# Designing a minibinder for a phasin domain-containing protein

The target was a phasin domain-containing protein from Hyphomicrobiales.

Target sequence: MTITQQESATKGKPRGVDQFAMAGQQGRALMEATQTWFTTAAEWQREMLGFMSMRLEKDGRAMREMMTCRDVGDVSAVQSKWLEETLRDYNAEMGKLMALYTTSVNGSADRDRR

Starting binder sequence: QSMIEMAEKMADKIAEEGDEESREIAKFFREMLKFLKENLSGEEAEQFAEFLYRELKYFFFIKKRKKK

Modelled complex:
């Protein structure tokens, strides 16, 4: 039983203990990745809840408008408006989610290199 | 994930019976579902997939009223 294990000094002295240095680096990297993941997850959840709330409101509005349609022209107008809004909203949401993911991953790496 | 699969099948069904707009919306939903499968897991992905499934069903309901 050697006392080498107790020296868990952080001065980066690992020659014959590269496995322990790797474990320490992996542990810190895991902690940092976990913290980034939680931050990103919170931002994603906030974005998704807001998006879902907005969509539910627009869907309800379209439903109410549909119930007051008197002819095919009225129906077509409601459908066209809903479809345009839906395509626009989902395309924009995809862009927002992609940006949130990219910013969280690349921001840390870019900062370290510069 | 069973909700993601259900939403994917609904998107396919809409694309098969719809016009150009139906195909475009189904395409956007499939891209979103693919993003979820590749980047999210667990309950968050399932909850959002369930929401997307409901949105696709609502789209189908809206389209069917026009054809009647």
């Amino acid at each position: 039983m050697t006392i080498t294990q107790q020296e868990s000094a952080t001065k980066g002295k690992p020659r014959g203990v590269d496995q322990f240095a790797m474990a320490g680096q992996q542990g810190r990297a895991l902690m940092e990745a976990t913290q980034t993941w939680f931050t990103t997850a919170a931002e994603w959840q906030r974005e998704m809840l807001g998006f879902m709330s907005m969509r539910l409101e627009k869907d309800g509005r379209a439903m109410r408008e549909m119930m007051t349609c008197r002819d095919v022209g009225d129906v077509s107008a409601v459908q066209s408006k809903w479809l345009e809004e839906t395509l626009r909203d989902y395309n924009a949401e995809m862009g927002k989610l992609m940006a949130l993911y990219t910013t969280s991953v690349n921001g840390s790496a870019d900062r370290d290199r510069r | 994930q069973s909700m993601i699969e259900m939403a994917e099948k609904m998107a396919d069904k809409i694309a098969e019976e719809g016009d150009e707009e139906s195909r475009e919306i189904a395409k956007f939903f499939r891209e979103m579902l693919k993003f979820l499968k590749e980047n999210l897991s667990g309950e968050e992905a399932e909850q959002f997939a369930e929401f997307l499934y409901r949105e696709l069903k609502y789209f189908f309901f809206i389209k069917k009223r026009k054809k009647k």

All structures and effects on binding described here were computed, and none has been tested in an experiment.

## The binder's second and third helices

The first candidate carried F29Y/F35W/I62Y, with two mutations in binder helix 2 and one in helix 3. The starting design could not be placed reliably on the target, so the original residues had no known partners. The trio was predicted to destabilize the complex. Placement stayed uncertain, leaving no contacts to explain why.

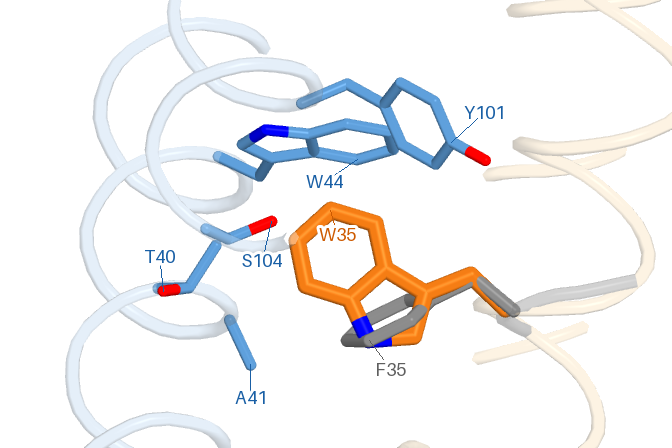
F35W near target W44 and Y101, with the old binder overlaid on the new pose, the old side chain in gray, the new one in orange and target residues in blue. The close-ups each come from a single predicted structure, whose polar contacts are dashed; only those that persist from model to model count as bonds in the text.

F51L/E55V changed two helix 3 residues of the starting design, again without known partners. The modeled complex was less stable, and the binder still had no well-defined position.

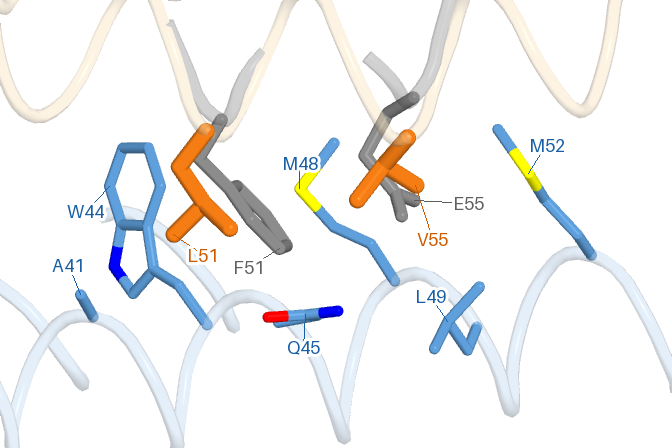
F51L/E55V near target W44, M48 and M52, with the old binder overlaid on the new pose.

Next came F35I/K66H, in helices 2 and 3 of the same unplaced design. Predicted stability was about the same, and the pair was not kept. This binder did settle into a definite position, with I35 against target M98 and H66 against target V75.

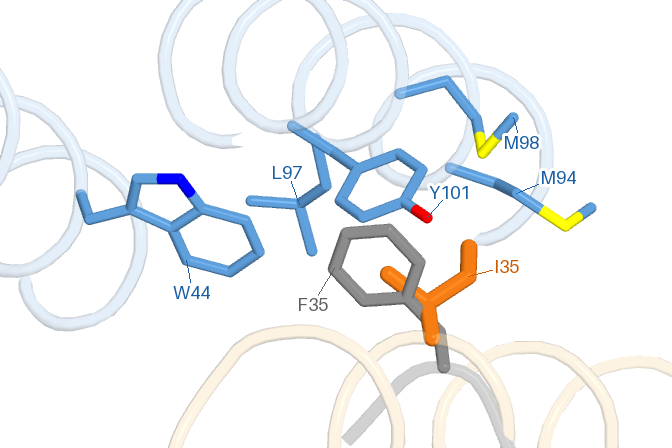
F35I with target M94, L97, M98 and Y101.

L52V/E55K/R65Q altered three helix 3 residues with no assigned contacts, reversing the charge at position 55. It was predicted to destabilize the complex, and offered no dependable interface to interpret.

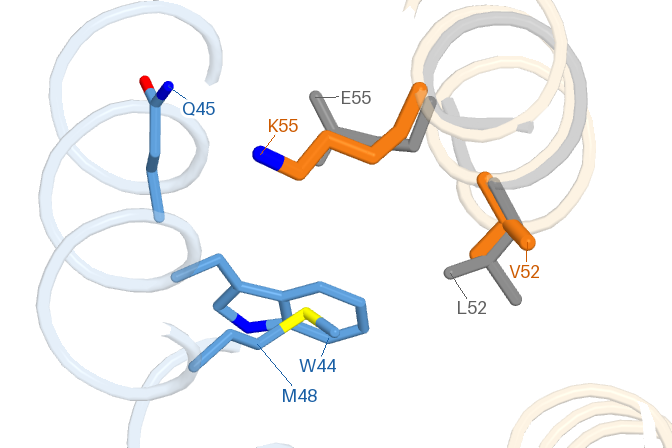
L52V/E55K near target W44, Q45 and M48, with the old binder overlaid on the new pose.

R54Q removed a positive charge from helix 3, at another position whose partners were unknown. It made little difference to computed stability and left the placement unresolved. The starting sequence remained the best design so far.

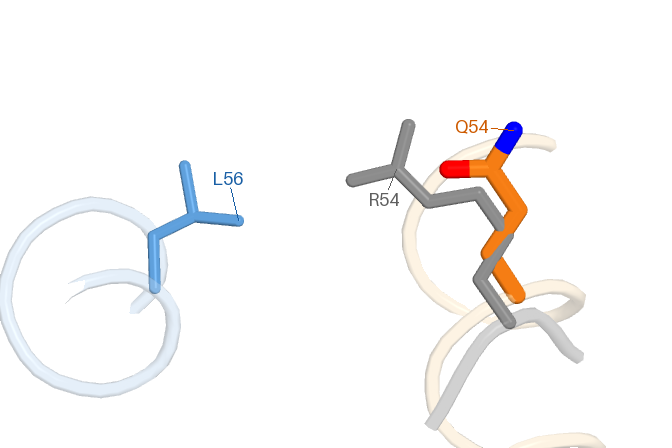
R54Q beside target L56.

E55D shortened an acidic side chain in helix 3 by one carbon, replacing a glutamate with no established contacts. This mutation was predicted to stabilize the complex and was carried forward. In a now well-defined interface, binder D55 formed a salt bridge with target R55, hydrogen-bonded to target Y90 and rested against target W82 and Y90. The shorter side chain probably held its charge where both the arginine and the tyrosine could reach it, outweighing repulsion from nearby target D59.

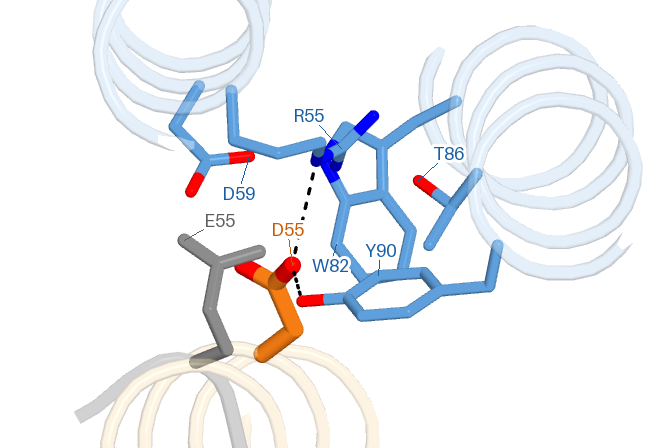
E55D with target R55, D59, W82 and Y90.

## Along helix 3, from target Q45 to W82

S41P/Y58F/K67H was built on the D55 design. Binder Y58 lay against target W82, while S41 in a loop and K67 at the end of helix 3 made no lasting contact. The combination was predicted to stabilize the complex greatly and became the best design so far.

Binder F58 kept target W82 and also reached target D59, A62 and M63. Elsewhere, binder Q47 met target M48, binder F61 met target M63, and binder I62 gained a backbone hydrogen bond with target Q79. Losing the hydroxyl may have let the ring settle into a largely nonpolar site. Binder P41 and H67 had no steady partners, but proline could have stiffened the loop, so the gain cannot be assigned to one mutation.

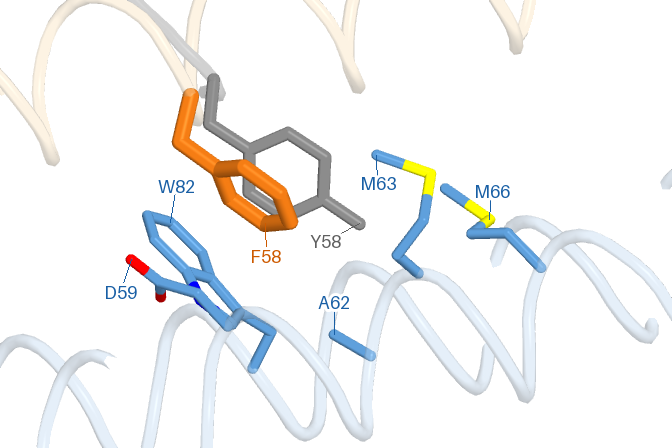
Y58F with target D59, A62, M63 and W82.

Q47M replaced a helix 3 glutamine that hydrogen-bonded to target Q45 and touched target M48. A large destabilization was predicted. Binder M47 held no consistent contact with the target, which suggests that the amide had helped secure this end of the helix, at least with these neighbors.

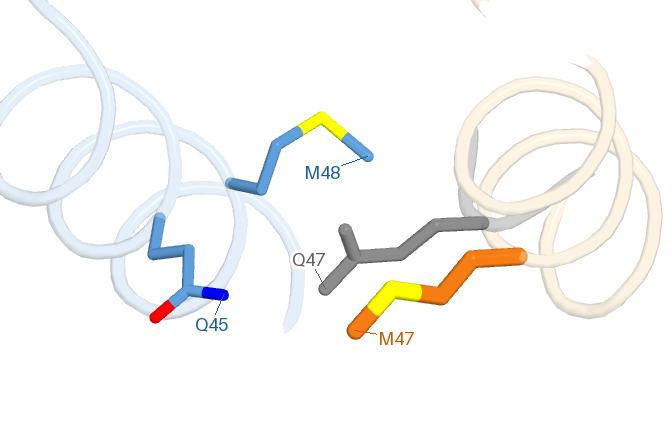
Q47M with target Q45 and M48.

F61M exchanged a helix 3 ring resting on target M63 for a flexible, nonpolar chain. Modeled stability hardly moved, and F61 stayed. Binder M61 still touched target M63, although binder Q47 lost its packing against target M48. An aromatic ring appeared to be optional here.

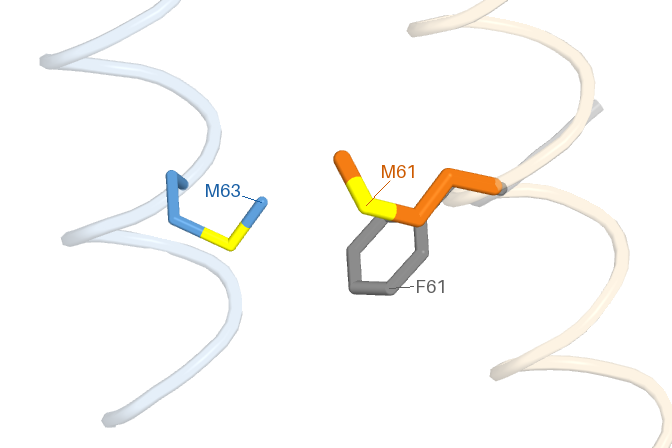
F61M beside target M63.

In F58W/R65L, the outgoing phenylalanine sat among target D59, A62, M63 and W82, while the arginine only grazed target M66 and M67. The pair was predicted to destabilize the complex severely. Binder W58 retained only target W82, and binder L65 had no regular partner. Farther away, binder E21 and F28 lost target L83 and L87, and contacts around target Y101 rearranged. Tryptophan may have been too bulky for the site, though removing the arginine could also have mattered.

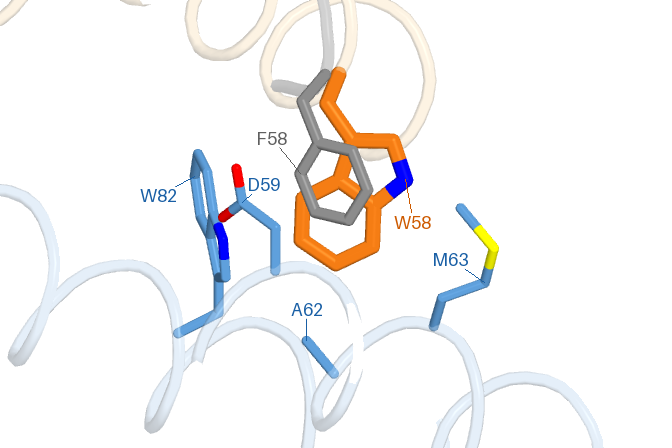
F58W with target D59, A62, M63 and W82.

Q47M/F48M/I62S spanned much of helix 3. Binder Q47 had engaged target Q45 and M48; binder F48 had touched target M48, F51, Y90, E93 and L97; and binder I62 had contacted target Q79 and W82. Predicted stability was essentially unchanged, so the candidate was set aside.

Binder M47 now reached target M52, binder M48 retained target M48 and F51, and binder S62 hydrogen-bonded to target Q79. The binder's own F51 moved over to target R55 and L56. This repacking may explain why Q47M was tolerated in combination despite its cost alone.

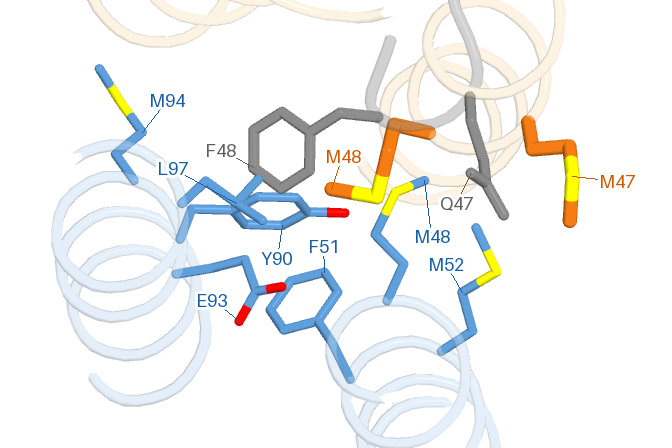
Q47M/F48M with target M48, F51, M52 and Y90.

## Helix 2 and the target surface from L83 to M98

E24K/F28K put two lysines into helix 2. Binder E24 had no persistent partner, whereas binder F28 lay against target L87, Y90 and N91. The pair was predicted to stabilize the complex, making this the best design so far.

Both lysines leaned on target L87, presumably through their hydrocarbon stems. Binder E21 gained a hydrogen bond to target S80, binder I25 reached target W82, and binder M32 reached target N91. Neither lysine formed a salt bridge with the target, so a better seating of the whole helix is a plausible explanation.

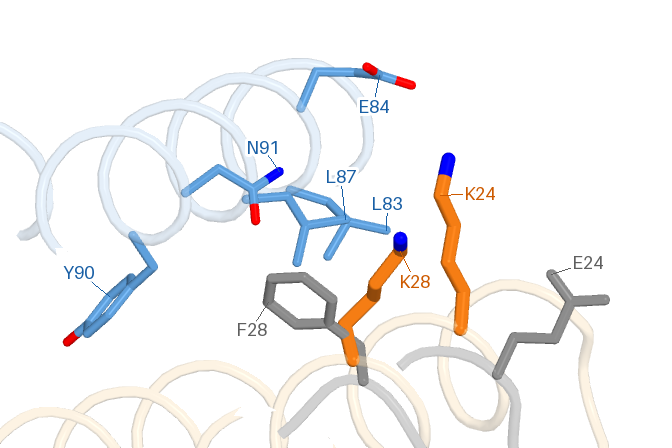
E24K/F28K with target L83, E84, L87, Y90 and N91.

M32L/F35Q/I62S was made in the two-lysine design. Binder M32 had touched target Y90, N91 and M94; binder F35 had covered target M94 and M98; and binder I62 had rested on target Q79 and W82. The computed complex was far less stable.

Binder L32 kept the same partners, but binder Q35 only brushed target M94, and binder S62 was left with a hydrogen bond to target Q79. Binder K24, I25 and F29 also lost contacts, while binder N39 and L40 gained some. A polar amide probably suited the target's methionine patch poorly, although its effect was not isolated.

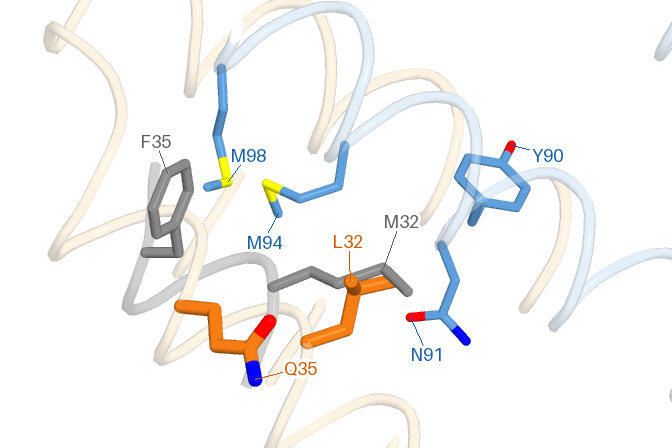
M32L/F35Q with target Y90, N91, M94 and M98.

## Around target W82

F58V put a small, branched side chain in place of the ring contacting target D59, A62, M63 and W82. It was predicted to destabilize the complex sharply. Binder V58 kept all of these partners except target A62, but the binder shifted. In its helix 2, E21, I25 and K28 lost contacts with target S80, W82 and L87, respectively, as others formed farther along. Valine was probably too small to fill the site and hold the binder in register.

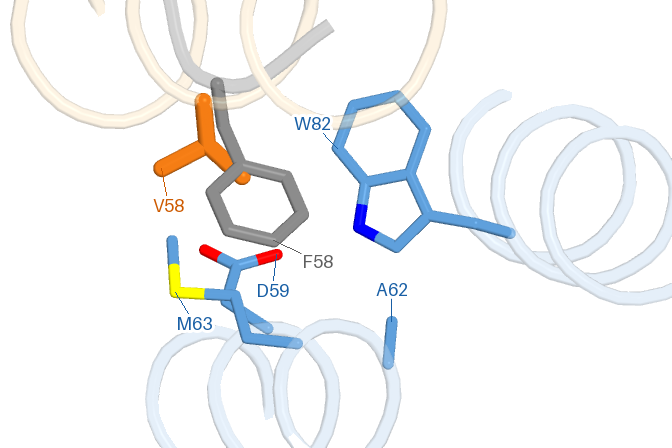
F58V with target D59, A62, M63 and W82.

I25V/I62S trimmed two binder isoleucines that both touched target W82, the first also meeting target L83 and the second target Q79. The prediction was a less stable complex. Binder V25 kept only target L83, while binder S62 touched target M66 and made a backbone hydrogen bond with target Q79. Neither reached the target's tryptophan, and the reduced cover of that ring, along with other lost helix 2 contacts, may account for the result.

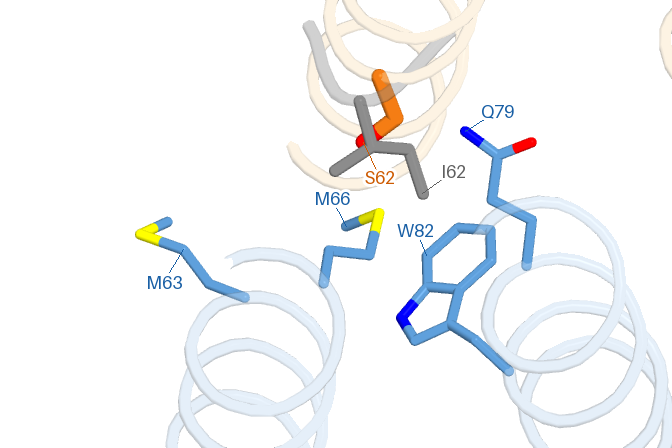
I62S with target M63, M66, Q79 and W82.

F35L/D55P/F61M replaced the binder rings on target M94/M98 and M63, along with the aspartate linking target R55 and Y90. Together these mutations were predicted to destabilize the complex greatly, and the binder could no longer be placed with confidence. Proline is a likely contributor, since it removes the charge and disrupts helical hydrogen bonding. F61M alone had been neutral, but F35L may have shared responsibility.

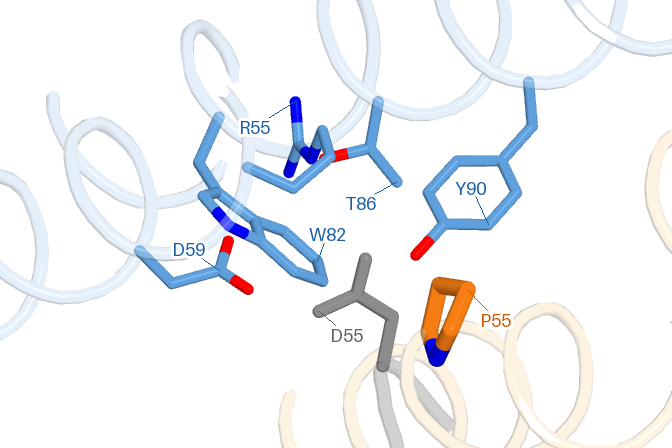
D55P with target R55, D59, W82 and Y90.

## The whole interface

The best design overall carried E24K/F28K/S41P/E55D/Y58F/K67H. It had a confidently modeled interface and was predicted to form a far more stable complex than the starting design.

Final binder sequence: QSMIEMAEKMADKIAEEGDEESRKIAKKFREMLKFLKENLPGEEAEQFAEFLYRDLKFFFFIKKRKHK

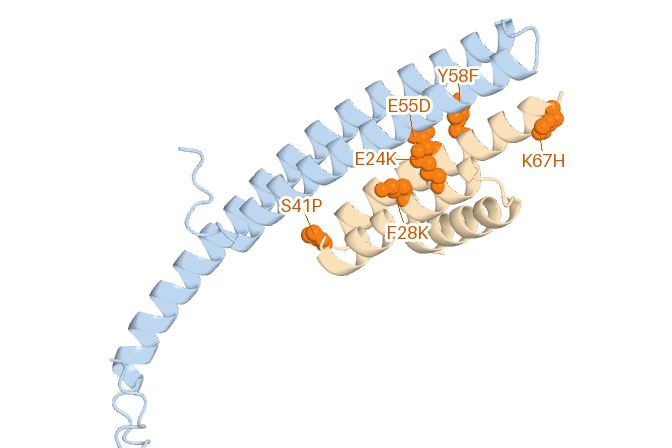
The final complex, with the target in pale blue, the binder in pale orange and side chains that differ from the start as orange spheres.

The predictions favored two binder helices covering a mostly nonpolar target surface around W82 and Y90. On binder helix 3, they favored aspartate at 55 to pair with target R55 and Y90, and phenylalanine at 58 to fit among target A62, M63 and W82. Binder F48, F51 and I62 extended the packing, glutamine at 47 supplied hydrogen bonds, and position 61 accepted phenylalanine or methionine.

On binder helix 2, the favored arrangement had nonpolar I25, F29, M32 and F35 along the target from W82 to M98, with lysines at binder positions 24 and 28 together over target L87. The predictions argued against valine at 58 and against Q47M alone. With less certainty, because these mutations came in groups, they also disfavored tryptophan at 58, proline or loss of the negative charge at 55, a polar residue at 35, and shrinking both isoleucines beside target W82.